# Remodelling an Antibody Against the CutA Surface

## The surface and the starting antibody

The antibody in this example covered a mixed patch of the divalent-cation tolerance protein CutA from Actinomycetes, built from helices, strands and loops and rich in acidic and aromatic side chains. Structures and effects alike were worked out by computer from modelled interfaces, and none was tested by experiment.

Target sequence: MASEHVIVASTTDSEERAGALAAGAIDARLAACAQVVGPITSVYRWEGAVQTDPEWRVEFKTAADRVPALTEHIKANHTYDVPEIIATPINGGSAEYLAWLIDETRENAG

Starting antibody, heavy and light chains: VH: QVQLQQPGAELVQPGTSVRLSCKASGYTSKYYKMHWVKQRPGQGLEWIGEINTSDGKTNYNEKFKTKATLTVDKSSSTAYMQLSSLTSEDSAVYYCTRKGFRGSYFAYWGQGTLVTVSA VL: DIQMTQSPASLSASVGETVTITCRASGNTYNGLAWYQQKQGKSPQLLVYNIDNLADGVPSRFSGSESGTQYSLKINSLQPEDFGSYYCQHGYKGRTTFGSGTKLELK

Folding the sequences together gives this model.
């Protein structure tokens, strides 16, 4: 069963750019809420070597039908060549919050 | 360590085209964009554009949209930039460059190819 | 597009002096400003990213700062290897722009 509500996560190397990604998604009604978390430590292998970098994570709460547009928005406004953009289903939550999440992510909610 | 290999120089005639190469060596990942930068003698740096090496999608500086064509050959790990309708204004050093994987800055630079357009 | 106005175009200084190079952005850079050093005949090298973070191996005599839309690279106690050209760079929303450059010459 496909979830109607999702969390999309991305990361960037600047708190200010994480904030800009969050604000832009809200302004475009691509997410109802976006939370900036950081700094986090990212550990990964790249070109044969283990890297360790500080990053900031953005968590977007949105409707499943907005995920393609949100993904393109993050790509267009990101500075990485290959940014992390991952969607995770929300399998439940308070009814009023989830209804609000849907309402705020309609293109013409006004 | 990733190295970006470029030919040192190209001598070309006005009105012709040239294709510049940038070969990645010591590199195992194909998930990156290759960027290109122009520098005229004694002048600053101009970003030309980028190409996603996995799907070939490009993004150009509008100034260079009709001058430069970016391509990639995945089998040889080589990115190319073709410059068309060459004039003396195209005489410059052309760099290929790449960002780090989780970085916003150009970490890897080729040595540059000096293009000289002679009358 | 954000335009980057870099000054001065050239600067003469002696070893041991402290110098400051500036870039002014025409709008918000969203912390997306970097500085590069280019020694004569060489490729550019990253010095500073995200306004004030030093790249690996860059000496602490280099520092970056901001005030409004003005960004500065400061070099304390110049060394002989610091002479060359310096460029600021902004990259955001699929666009990359370099400043016009500052040539730092030995007086």
């Amino acid at each position: 069963m496909a979830s109607e509500h999702v969390i999309v996560a991305s990361t960037t190397d600047s708190e200010e750019r994480a904030g800009a990604l969050a604000a832009g998604a809200i302004d475009a009604r691509l997410a109802a809420c976006a939370q900036v978390v950081g700094p986090i430590t990212s550990v990964y292998r790249w070109e044969g070597a283990v890297q360790t970098d500080p990053e900031w994570r953005v968590e977007f709460k949105t409707a499943a039908d907005r995920v393609p547009a949100l993904t393109e928005h993050i790509k267009a406004n990101h500075t990485y060549d290959v940014p992390e953009i991952i969607a995770t289903p929300i399998n439940g939550g308070s009814a009023e919050y989830l209804a609000w999440l849907i309402d705020e992510t309609r293109e013409n909610a006004g | 360590q990733v190295q970006l290999q470029q030919p040192g120089a190209e001598l070309v005639q006005p009105g012709t085209s040239v294709r510049l190469s940038c070969k990645a060596s010591g590199y195992t990942s194909k998930y990156y964009k290759m960027h290109w930068v122009k520098q005229r003698p004694g002048q600053g740096l101009e970003w030309i554009g980028e190409i996603n090496t996995s799907d070939g999608k490009t993004n150009y500086n509008e100034k260079f949209k009709t001058k430069a064509t970016l391509t990639v050959d995945k089998s040889s790990s080589t990115a190319y930039m073709q410059l068309s309708s060459l004039t003396s204004e195209d005489s410059a050093v052309y760099y290929c460059t790449r960002k780090g994987f989780r970085g916003s800055y150009f970490a890897y630079w080729g040595q540059g190819t000096l293009v000289t357009v002679s009358a | 597009d954000i335009q980057m106005t870099q000054s001065p175009a050239s600067l003469s200084a002696s070893v041991g002096e402290t110098v400051t190079i500036t870039c002014r952005a025409s709008g918000n850079t969203y912390n997306g400003l970097a500085w590069y050093q280019q020694k004569q005949g060489k490729s550019p090298q990253l010095l500073v990213y995200n306004i004030d973070n030093l790249a690996d191996g860059v000496p602490s005599r280099f520092s970056g700062s901001e005030s409004g839309t003005q960004y500065s690279l400061k070099i304390n106690s110049l060394q002989p290897e610091d002479f060359g050209s310096y460029y600021c760079q902004h990259g955001y929303k699929g666009r990359t722009t370099f400043g016009s450059g500052t040539k730092l010459e030995l007086k």

Residues are numbered sequentially along each chain. On the target, the strands presented Tyr44, Trp46, Gln51, Asp53 and Glu55. Loops added Asp13, Glu47, Thr79, Tyr80 and Asp81, and helices supplied Glu16, Arg17, Ala20, Ala76 and Asn77.

In the starting model, CDR-H3 crossed the middle of this patch. Heavy-chain Arg98 and Arg102 formed salt bridges with target Glu47 and Glu55, while heavy-chain Phe101 lay against target Tyr44, Trp46 and Val82. The light chain sat mainly over target Glu16, Arg17 and Asp13. This antibody was the first parent sequence.

## Trial 1: heavy-chain p.Ser29Ala/p.Phe101Trp with light-chain p.Tyr30Arg

Three replacements were made together. Heavy-chain Ser29, in CDR-H1, rested on target Trp46, and heavy-chain Phe101, in CDR-H3, covered target Tyr44, Trp46 and Val82. Light-chain Tyr30, in CDR-L1, packed on target Ala20 and made a backbone hydrogen bond to target Arg17.

The set was predicted to be strongly deleterious, and the parent sequence stood. The model gave no dependable placement, so no new contacts can be described. Arginine at light-chain position 30 may have brought like charge towards target Arg17, but the three effects cannot be separated.

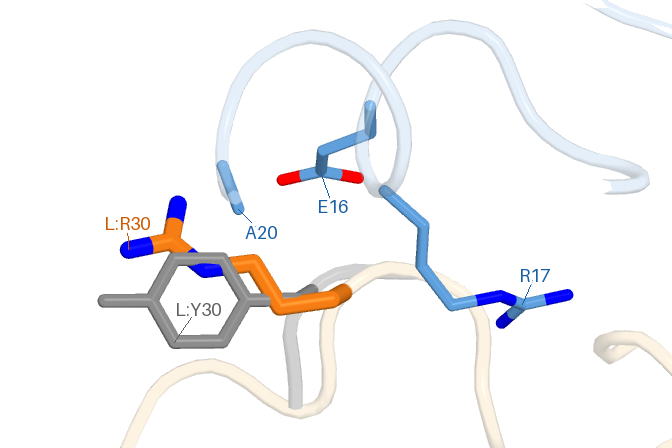
Light-chain p.Tyr30Arg near target Glu16, Arg17 and Ala20, with the old side chain in gray, the new one in orange and target residues in blue. Each close-up shows one of several predicted models, with close polar atoms joined by dashes; only those that persist from model to model count as bonds in the text.

## Trial 2: heavy-chain p.Lys33Met/p.Ser104Leu with light-chain p.Tyr92Leu

Heavy-chain Lys33, in CDR-H1, packed against target Asp81. Heavy-chain Ser104, in CDR-H3, hydrogen-bonded to target Asp13, Arg17 and Thr79, with a further backbone bond to Asp13. Light-chain Tyr92, in CDR-L3, only grazed target Ala20, Asn77 and Thr79.

Predicted affinity decreased greatly, and the parent sequence was kept. Again the antibody could not be placed reliably. A plausible reason is that methionine and leucine offered neither charge nor side-chain hydrogen bonds to a polar, acidic region, though no single replacement can be blamed.

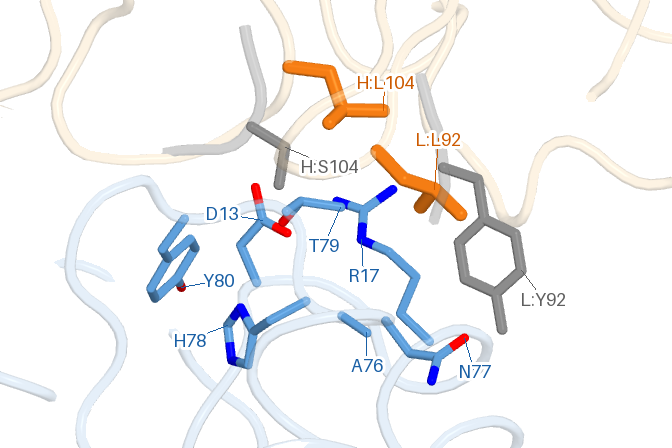
Heavy-chain p.Ser104Leu and light-chain p.Tyr92Leu, shown with target Asp13, Arg17, Ala76, Asn77, His78, Thr79 and Tyr80.

## Trial 3: light-chain p.Asn31Thr

Light-chain Asn31, in CDR-L1, packed on target Glu16 and hydrogen-bonded to it, and its backbone bonded to target Arg17.

The replacement was predicted to be neutral, so the parent sequence did not change. Thr31 kept the hydrogen bond to Glu16, probably because it is also polar. Around it, contacts were exchanged: the backbones of light-chain Gly32 and Gly91 gained hydrogen bonds to target Arg17, while those from heavy-chain Ser104 and light-chain Asn50 to the same residue were lost, as was the backbone bond from heavy-chain Arg102 to target Tyr80.

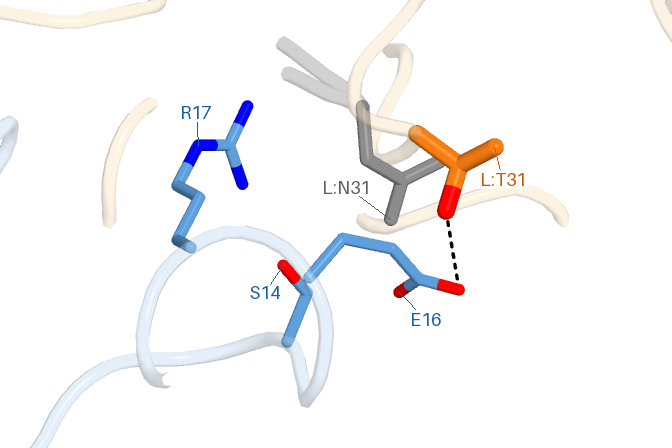
Light-chain p.Asn31Thr beside target Ser14, Glu16 and Arg17.

## Trial 4: light-chain p.Gly91Leu

Light-chain Gly91, in CDR-L3, had only marginal contact with target Thr79.

The replacement was predicted to be beneficial, and p.Gly91Leu was carried forward into a new parent sequence. Leu91 now packed against Thr79. The likely gain was nonpolar surface that glycine, having no side chain, could not supply.

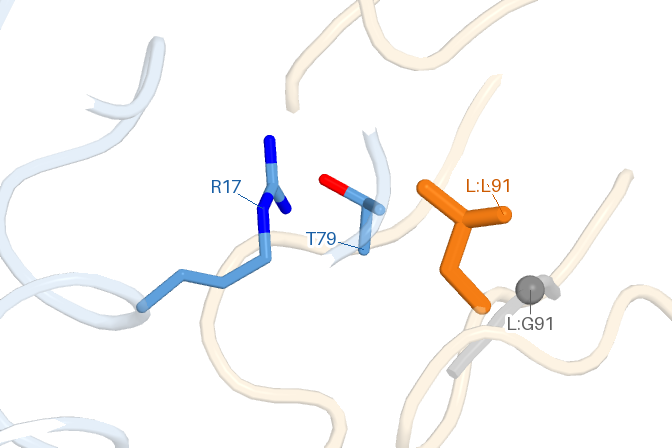
Light-chain p.Gly91Leu near target Arg17 and Thr79.

## Trial 5: heavy-chain p.Arg98His/p.Lys99Asn with light-chain p.Gly32Asp

In CDR-H3, heavy-chain Arg98 formed a salt bridge with target Glu47. Its neighbour Lys99 formed another with target Asp81, packed on that residue, and used its side chain to hydrogen-bond to the backbone of target Thr79. Light-chain Gly32, in CDR-L1, brushed target Arg17.

Together these replacements were predicted to be strongly deleterious, and the parent sequence remained. No convincing bound arrangement emerged. Weakened positive charge opposite Glu47 and Asp81 would fit the result, but the trial does not show which replacement mattered most.

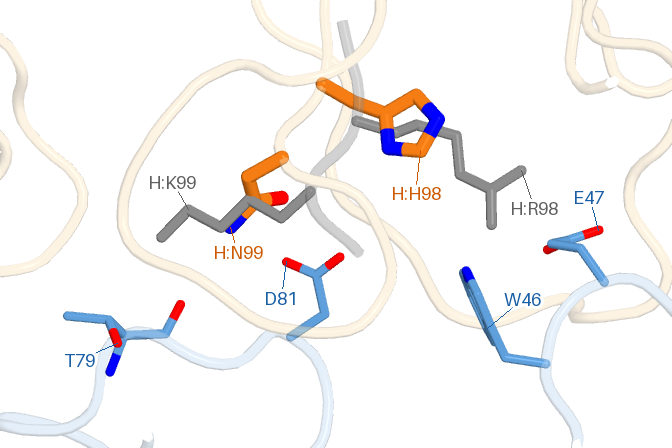
Heavy-chain p.Arg98His and p.Lys99Asn, with target Trp46, Glu47, Thr79 and Asp81.

## Trial 6: light-chain p.Tyr30Ile

Light-chain Tyr30 still packed on target Ala20 and held its backbone hydrogen bond to target Arg17. Here it was replaced alone.

Predicted affinity decreased, and the parent sequence was retained. Ile30 kept the packing on Ala20, but the backbone bond disappeared. Nearby, light-chain Asn31 lost contacts with target Ser14 and Glu16, and light-chain Glu66 came close to Glu16, a like charge. Isoleucine's different shape probably disturbed the fit of the loop.

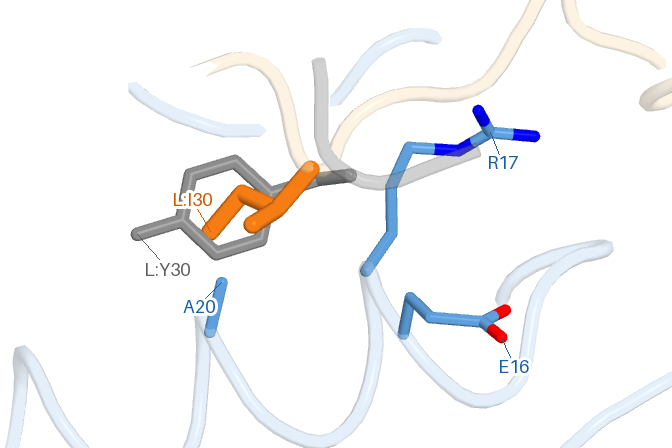
Light-chain p.Tyr30Ile with target Glu16, Arg17 and Ala20.

## Trial 7: heavy-chain p.Tyr31Phe

Heavy-chain Tyr31, in CDR-H1, made slight contact with target Trp46 and Val82.

The replacement was predicted to be neutral, leaving the parent sequence as it was. Phe31 touched the same two residues just as lightly. The two side chains differ only by a hydroxyl group, which apparently did no important work here.

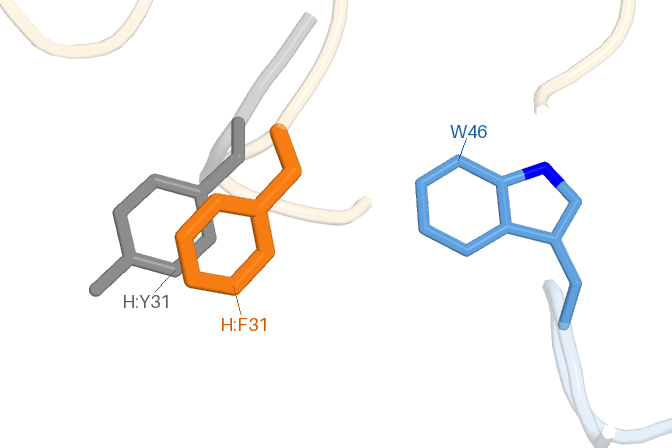
Heavy-chain p.Tyr31Phe near target Trp46.

## Trial 8: heavy-chain p.Ser29Arg

Heavy-chain Ser29, which packed on target Trp46, was now replaced by itself.

No meaningful change in affinity was predicted, and the parent sequence was kept. Arg29 found no lasting partner on the target, although light-chain Lys93 gained a hydrogen bond to target Asn77. The serine contact was probably too small for its loss to matter.

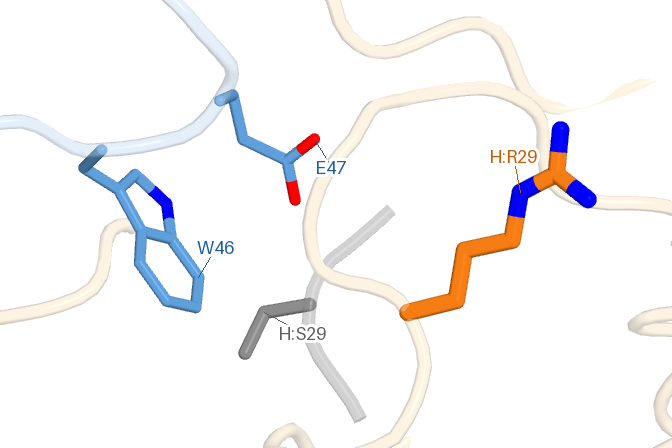
Heavy-chain p.Ser29Arg, shown with target Trp46 and Glu47.

## Trial 9: heavy-chain p.Ser104Ala

Heavy-chain Ser104 hydrogen-bonded to target Asp13 and Thr79, with a backbone bond to Asp13 as well.

The replacement was predicted to be deleterious, and the parent sequence stood. Ala104 merely packed on Thr79. The backbone of heavy-chain Lys33 gained a bond to target Asp81, and light-chain Asn50 gained one to Asp13, but heavy-chain Val2, His35 and Arg102 each lost a contact. The simplest explanation is that alanine has no side-chain group able to replace serine's hydrogen bonds.

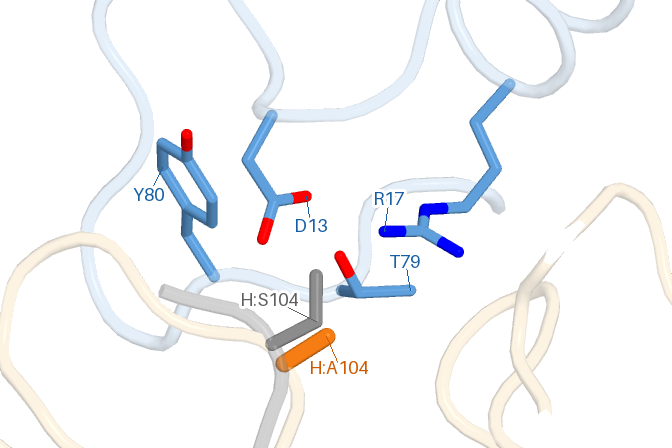
Heavy-chain p.Ser104Ala beside target Asp13, Arg17, Thr79 and Tyr80.

## Trial 10: heavy-chain p.Phe101Arg/p.Ser104Lys with light-chain p.Gly32Ala

Heavy-chain Phe101 packed on target Tyr44 and Trp46. Heavy-chain Ser104 hydrogen-bonded to target Asp13 and Thr79, and light-chain Gly32 just reached target Arg17.

The set was predicted to be beneficial, and all three replacements joined p.Gly91Leu in the new parent sequence. Arg101 kept its hold on Tyr44 and Trp46, reached target Gln51 through packing and a hydrogen bond, and formed a salt bridge with target Asp53. Lys104 formed a salt bridge with Asp13 and packed on target Tyr80, while Ala32 packed on Arg17. Some older contacts went, including that of heavy-chain His35 with target Asp81. Positive charge placed opposite two aspartates probably helped, but this trial does not divide the credit.

## Trial 11: heavy-chain p.Gly100Ala/p.Arg101Thr with light-chain p.Ala32Tyr

Heavy-chain Gly100, in CDR-H3, skimmed target Trp46. Heavy-chain Arg101 held target Tyr44, Trp46, Gln51 and Asp53, and light-chain Ala32 packed on target Arg17.

Predicted affinity decreased greatly, and the parent sequence was unchanged. The model settled on no credible position for the antibody. Threonine is too short and uncharged to replace arginine's salt bridge with Asp53, which may have contributed, but the other two replacements could have done harm as well.

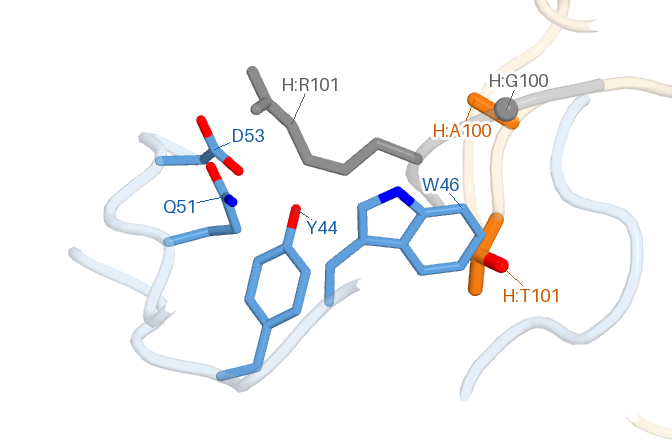
Heavy-chain p.Gly100Ala and p.Arg101Thr laid onto the earlier design's pose, with target Tyr44, Trp46, Gln51 and Asp53.

## Trial 12: heavy-chain p.Arg102Ile

Heavy-chain Arg102, in CDR-H3, packed on target Tyr44 and Tyr80 and formed a salt bridge with target Glu55.

The replacement was predicted to be deleterious, and the parent sequence was retained. Ile102 still packed on both tyrosines and on Glu55, and the backbone of heavy-chain Gly103 gained a hydrogen bond to target Asp13. What isoleucine could not restore was the positive charge facing Glu55, the likely cause of the loss.

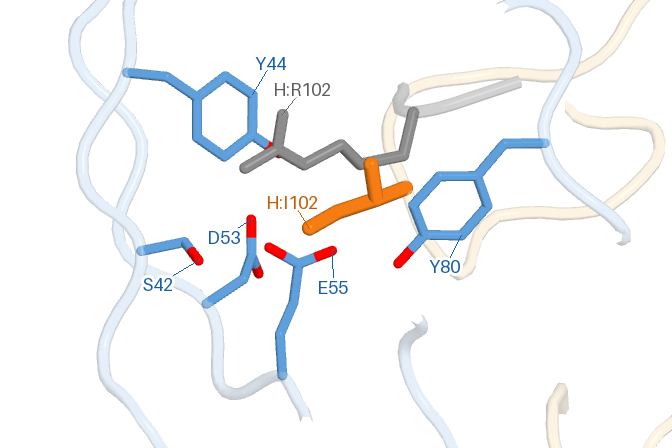
Heavy-chain p.Arg102Ile near target Ser42, Tyr44, Asp53, Glu55 and Tyr80.

## Trial 13: heavy-chain p.Lys99Arg

Heavy-chain Lys99 formed a salt bridge with target Asp81, and its side chain hydrogen-bonded to the backbone of target Thr79.

This single replacement was predicted to be strongly deleterious, so the parent sequence stayed in place. No reliable complex was modelled. Since arginine keeps the positive charge, its bulkier end group may have fitted poorly, though no contacts are available to confirm this.

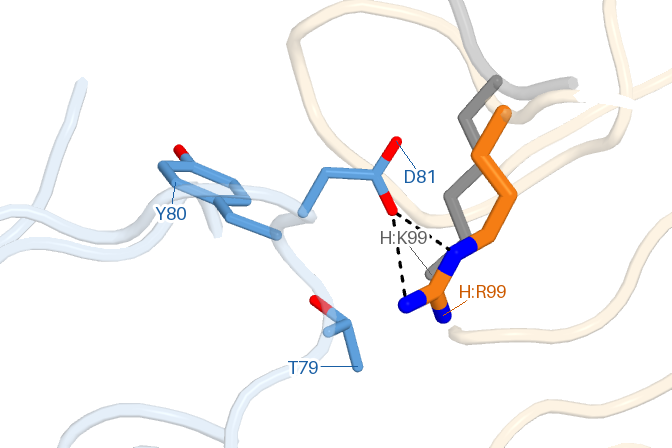
Heavy-chain p.Lys99Arg with target Thr79, Tyr80 and Asp81.

## Trial 14: heavy-chain p.Lys99Arg/p.Arg102Ile with light-chain p.Lys93Gly

The two heavy-chain replacements returned together, at residues that bridged target Asp81 and Glu55. They were joined by a change at light-chain Lys93, in CDR-L3, which packed on target Asn77.

The combination was predicted to be strongly deleterious, and the parent sequence was kept. This time a complex could be examined. Arg99 retained the hydrogen bond to the Thr79 backbone and packed on Asp81, but without the salt bridge. Ile102 packed on target Tyr44 and Tyr80, and Gly93 made a backbone-to-backbone hydrogen bond with target His78. Heavy-chain Arg98 regained its salt bridge with target Glu47, yet heavy-chain Tyr108 lost its hydrogen bond to target Trp46. The missing salt bridges to Asp81 and Glu55 probably weighed most; the share of p.Lys93Gly is unknown.

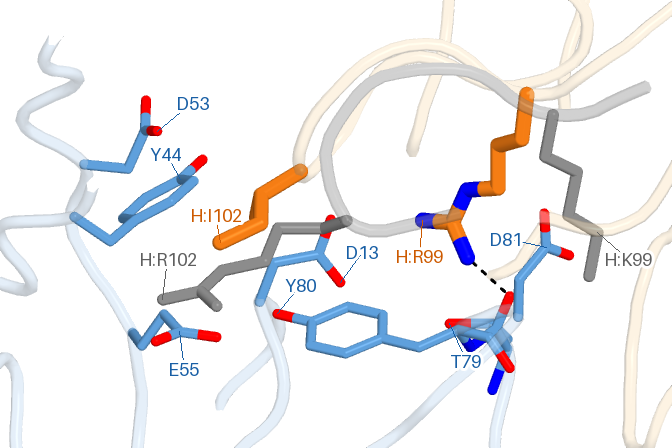
Heavy-chain p.Lys99Arg and p.Arg102Ile, with target Asp13, Tyr44, Asp53, Glu55, Thr79, Tyr80 and Asp81.

## Trial 15: heavy-chain p.Tyr108Arg with light-chain p.Asn50Trp/p.Leu91Phe

Heavy-chain Tyr108, in CDR-H3, packed on target Trp46 and hydrogen-bonded to Trp46 and Glu47. Light-chain Asn50, in CDR-L2, hydrogen-bonded to target Asp13 and Arg17. In this parent sequence, light-chain Leu91 touched target Thr79 only lightly.

Predicted affinity decreased greatly, and the parent sequence remained. The antibody's position could not be modelled with confidence. Tryptophan's bulk in place of the small, polar Asn50 is one possible cause, but the trial cannot separate it from the others.

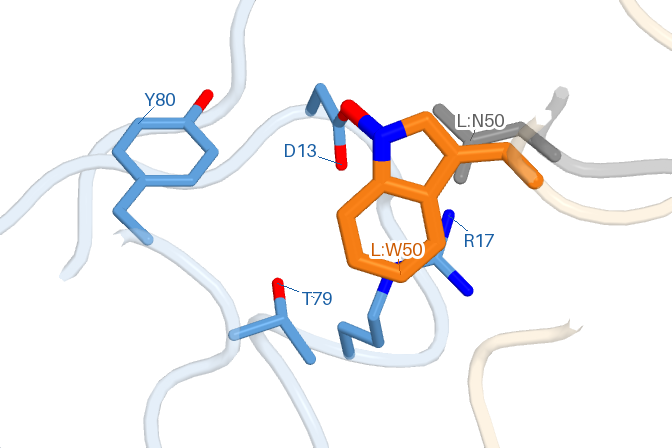
Light-chain p.Asn50Trp near target Asp13, Arg17, Thr79 and Tyr80.

## Trial 16: heavy-chain p.Tyr105Ser

Heavy-chain Tyr105, in CDR-H3, made only glancing contact with target Arg17.

The replacement was predicted to be neutral, and the parent sequence did not change. Ser105 had no lasting contact with the target. Heavy-chain Arg102 gained packing on target Glu55, while heavy-chain Lys99 lost its salt bridge with target Asp81 and heavy-chain Tyr108 its hydrogen bond to target Trp46. The contacts do not explain why these losses carried no predicted cost.

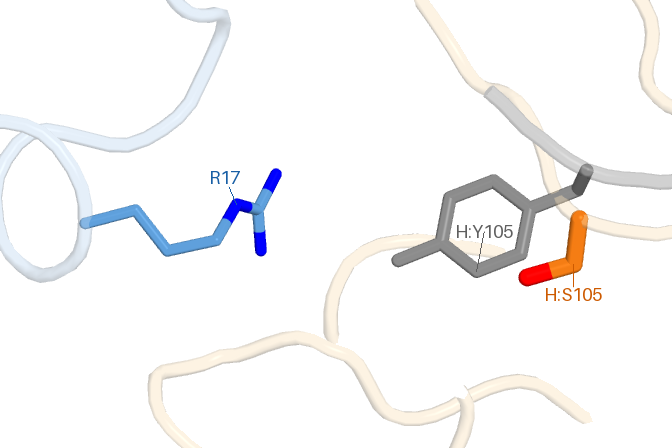
Heavy-chain p.Tyr105Ser beside target Arg17.

## Trial 17: light-chain p.Gly94Arg

Light-chain Gly94, in CDR-L3, had no settled contact with the target.

The replacement was predicted to be deleterious, and the parent sequence was retained. Arg94 packed on target Ala76, and heavy-chain Arg98 regained its salt bridge with target Glu47. Against this, heavy-chain Arg101 lost packing on target Tyr44, and hydrogen bonds from heavy-chain Tyr108 to Trp46 and from light-chain Asn28 to Glu16 were lost. A long, charged side chain probably gained little from small, nonpolar Ala76.

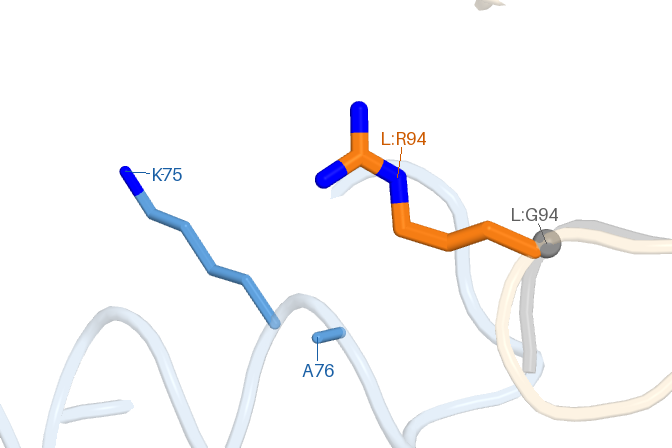
Light-chain p.Gly94Arg with target Lys75 and Ala76.

## Trial 18: heavy-chain p.Arg101Phe

Heavy-chain Arg101 packed on target Tyr44, Trp46 and Gln51, hydrogen-bonded to Gln51, and formed a salt bridge with target Asp53. This replacement restored the original phenylalanine while leaving Lys104 and Ala32 in place.

It was predicted to be deleterious, and the parent sequence stood. Phe101 packed on Tyr44 and Trp46 but lost its links to Gln51 and Asp53. Phenylalanine has neither the charge nor the polar groups to replace them, which probably explains the decrease.

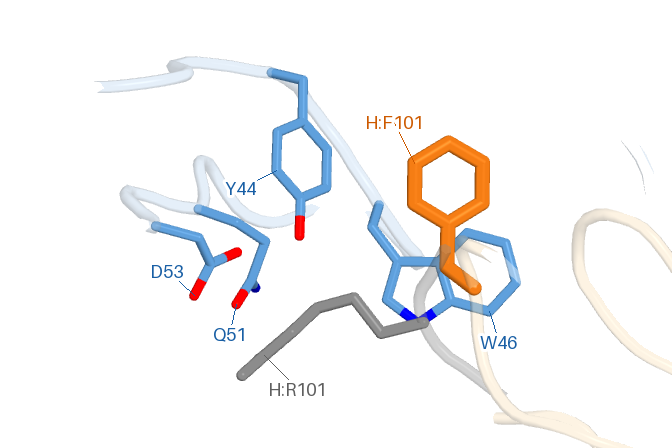
Heavy-chain p.Arg101Phe near target Tyr44, Trp46, Gln51 and Asp53.

## The resulting antibody

The best sequence overall was the parent established in Trial 10. It carried heavy-chain p.Phe101Arg/p.Ser104Lys and light-chain p.Gly32Ala/p.Gly91Leu. Its predicted affinity was much higher than that of the starting antibody, although its modelled interface deserved only moderate confidence.

Final antibody, heavy and light chains: VH: QVQLQQPGAELVQPGTSVRLSCKASGYTSKYYKMHWVKQRPGQGLEWIGEINTSDGKTNYNEKFKTKATLTVDKSSSTAYMQLSSLTSEDSAVYYCTRKGRRGKYFAYWGQGTLVTVSA VL: DIQMTQSPASLSASVGETVTITCRASGNTYNALAWYQQKQGKSPQLLVYNIDNLADGVPSRFSGSESGTQYSLKINSLQPEDFGSYYCQHLYKGRTTFGSGTKLELK

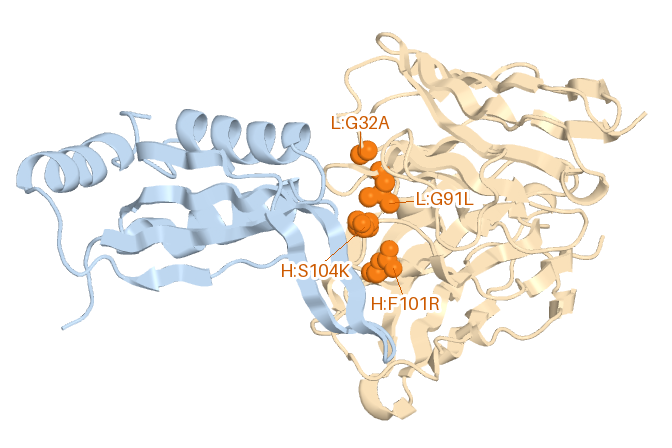
The whole final complex, with the target in pale blue, the antibody in pale orange, and the side chains that differ from the start as orange spheres.

## What this surface wants from a binder

The predictions favored a CDR-H3 that sets positive charge against the target's acidic residues. At heavy-chain position 101, arginine suited the site near Asp53 and Gln51 while still packing on Tyr44 and Trp46; restoring phenylalanine was deleterious. At position 102, arginine was favored opposite Glu55, and isoleucine's packing did not make up for the lost charge. Position 99 was stricter. Lysine was favored near Asp81 and Thr79, and even arginine was strongly deleterious there.

Heavy-chain position 104 needed a side chain that could engage Asp13. Alanine was deleterious, while lysine appeared in a beneficial set without being tested alone.

On the light chain, the predictions favored tyrosine at position 30, beside Ala20 and Arg17, and leucine over glycine at position 91, near Thr79. Glycine was preferred to arginine at position 94. Asn50, which bonded to Asp13 and Arg17, and heavy-chain Tyr108, which bonded to Trp46 and Glu47, look worth keeping, but each was replaced only within a failing group. The benefit of alanine at light-chain position 32 is likewise unproven.

Heavy-chain positions 29, 31 and 105 and light-chain position 31 tolerated the single replacements predicted to be neutral, so they offer room for other changes. What the predictions advise against is giving up positive charge opposite Asp53 or Glu55, removing the polar group at heavy-chain position 104, or assuming that two side chains of like charge are interchangeable.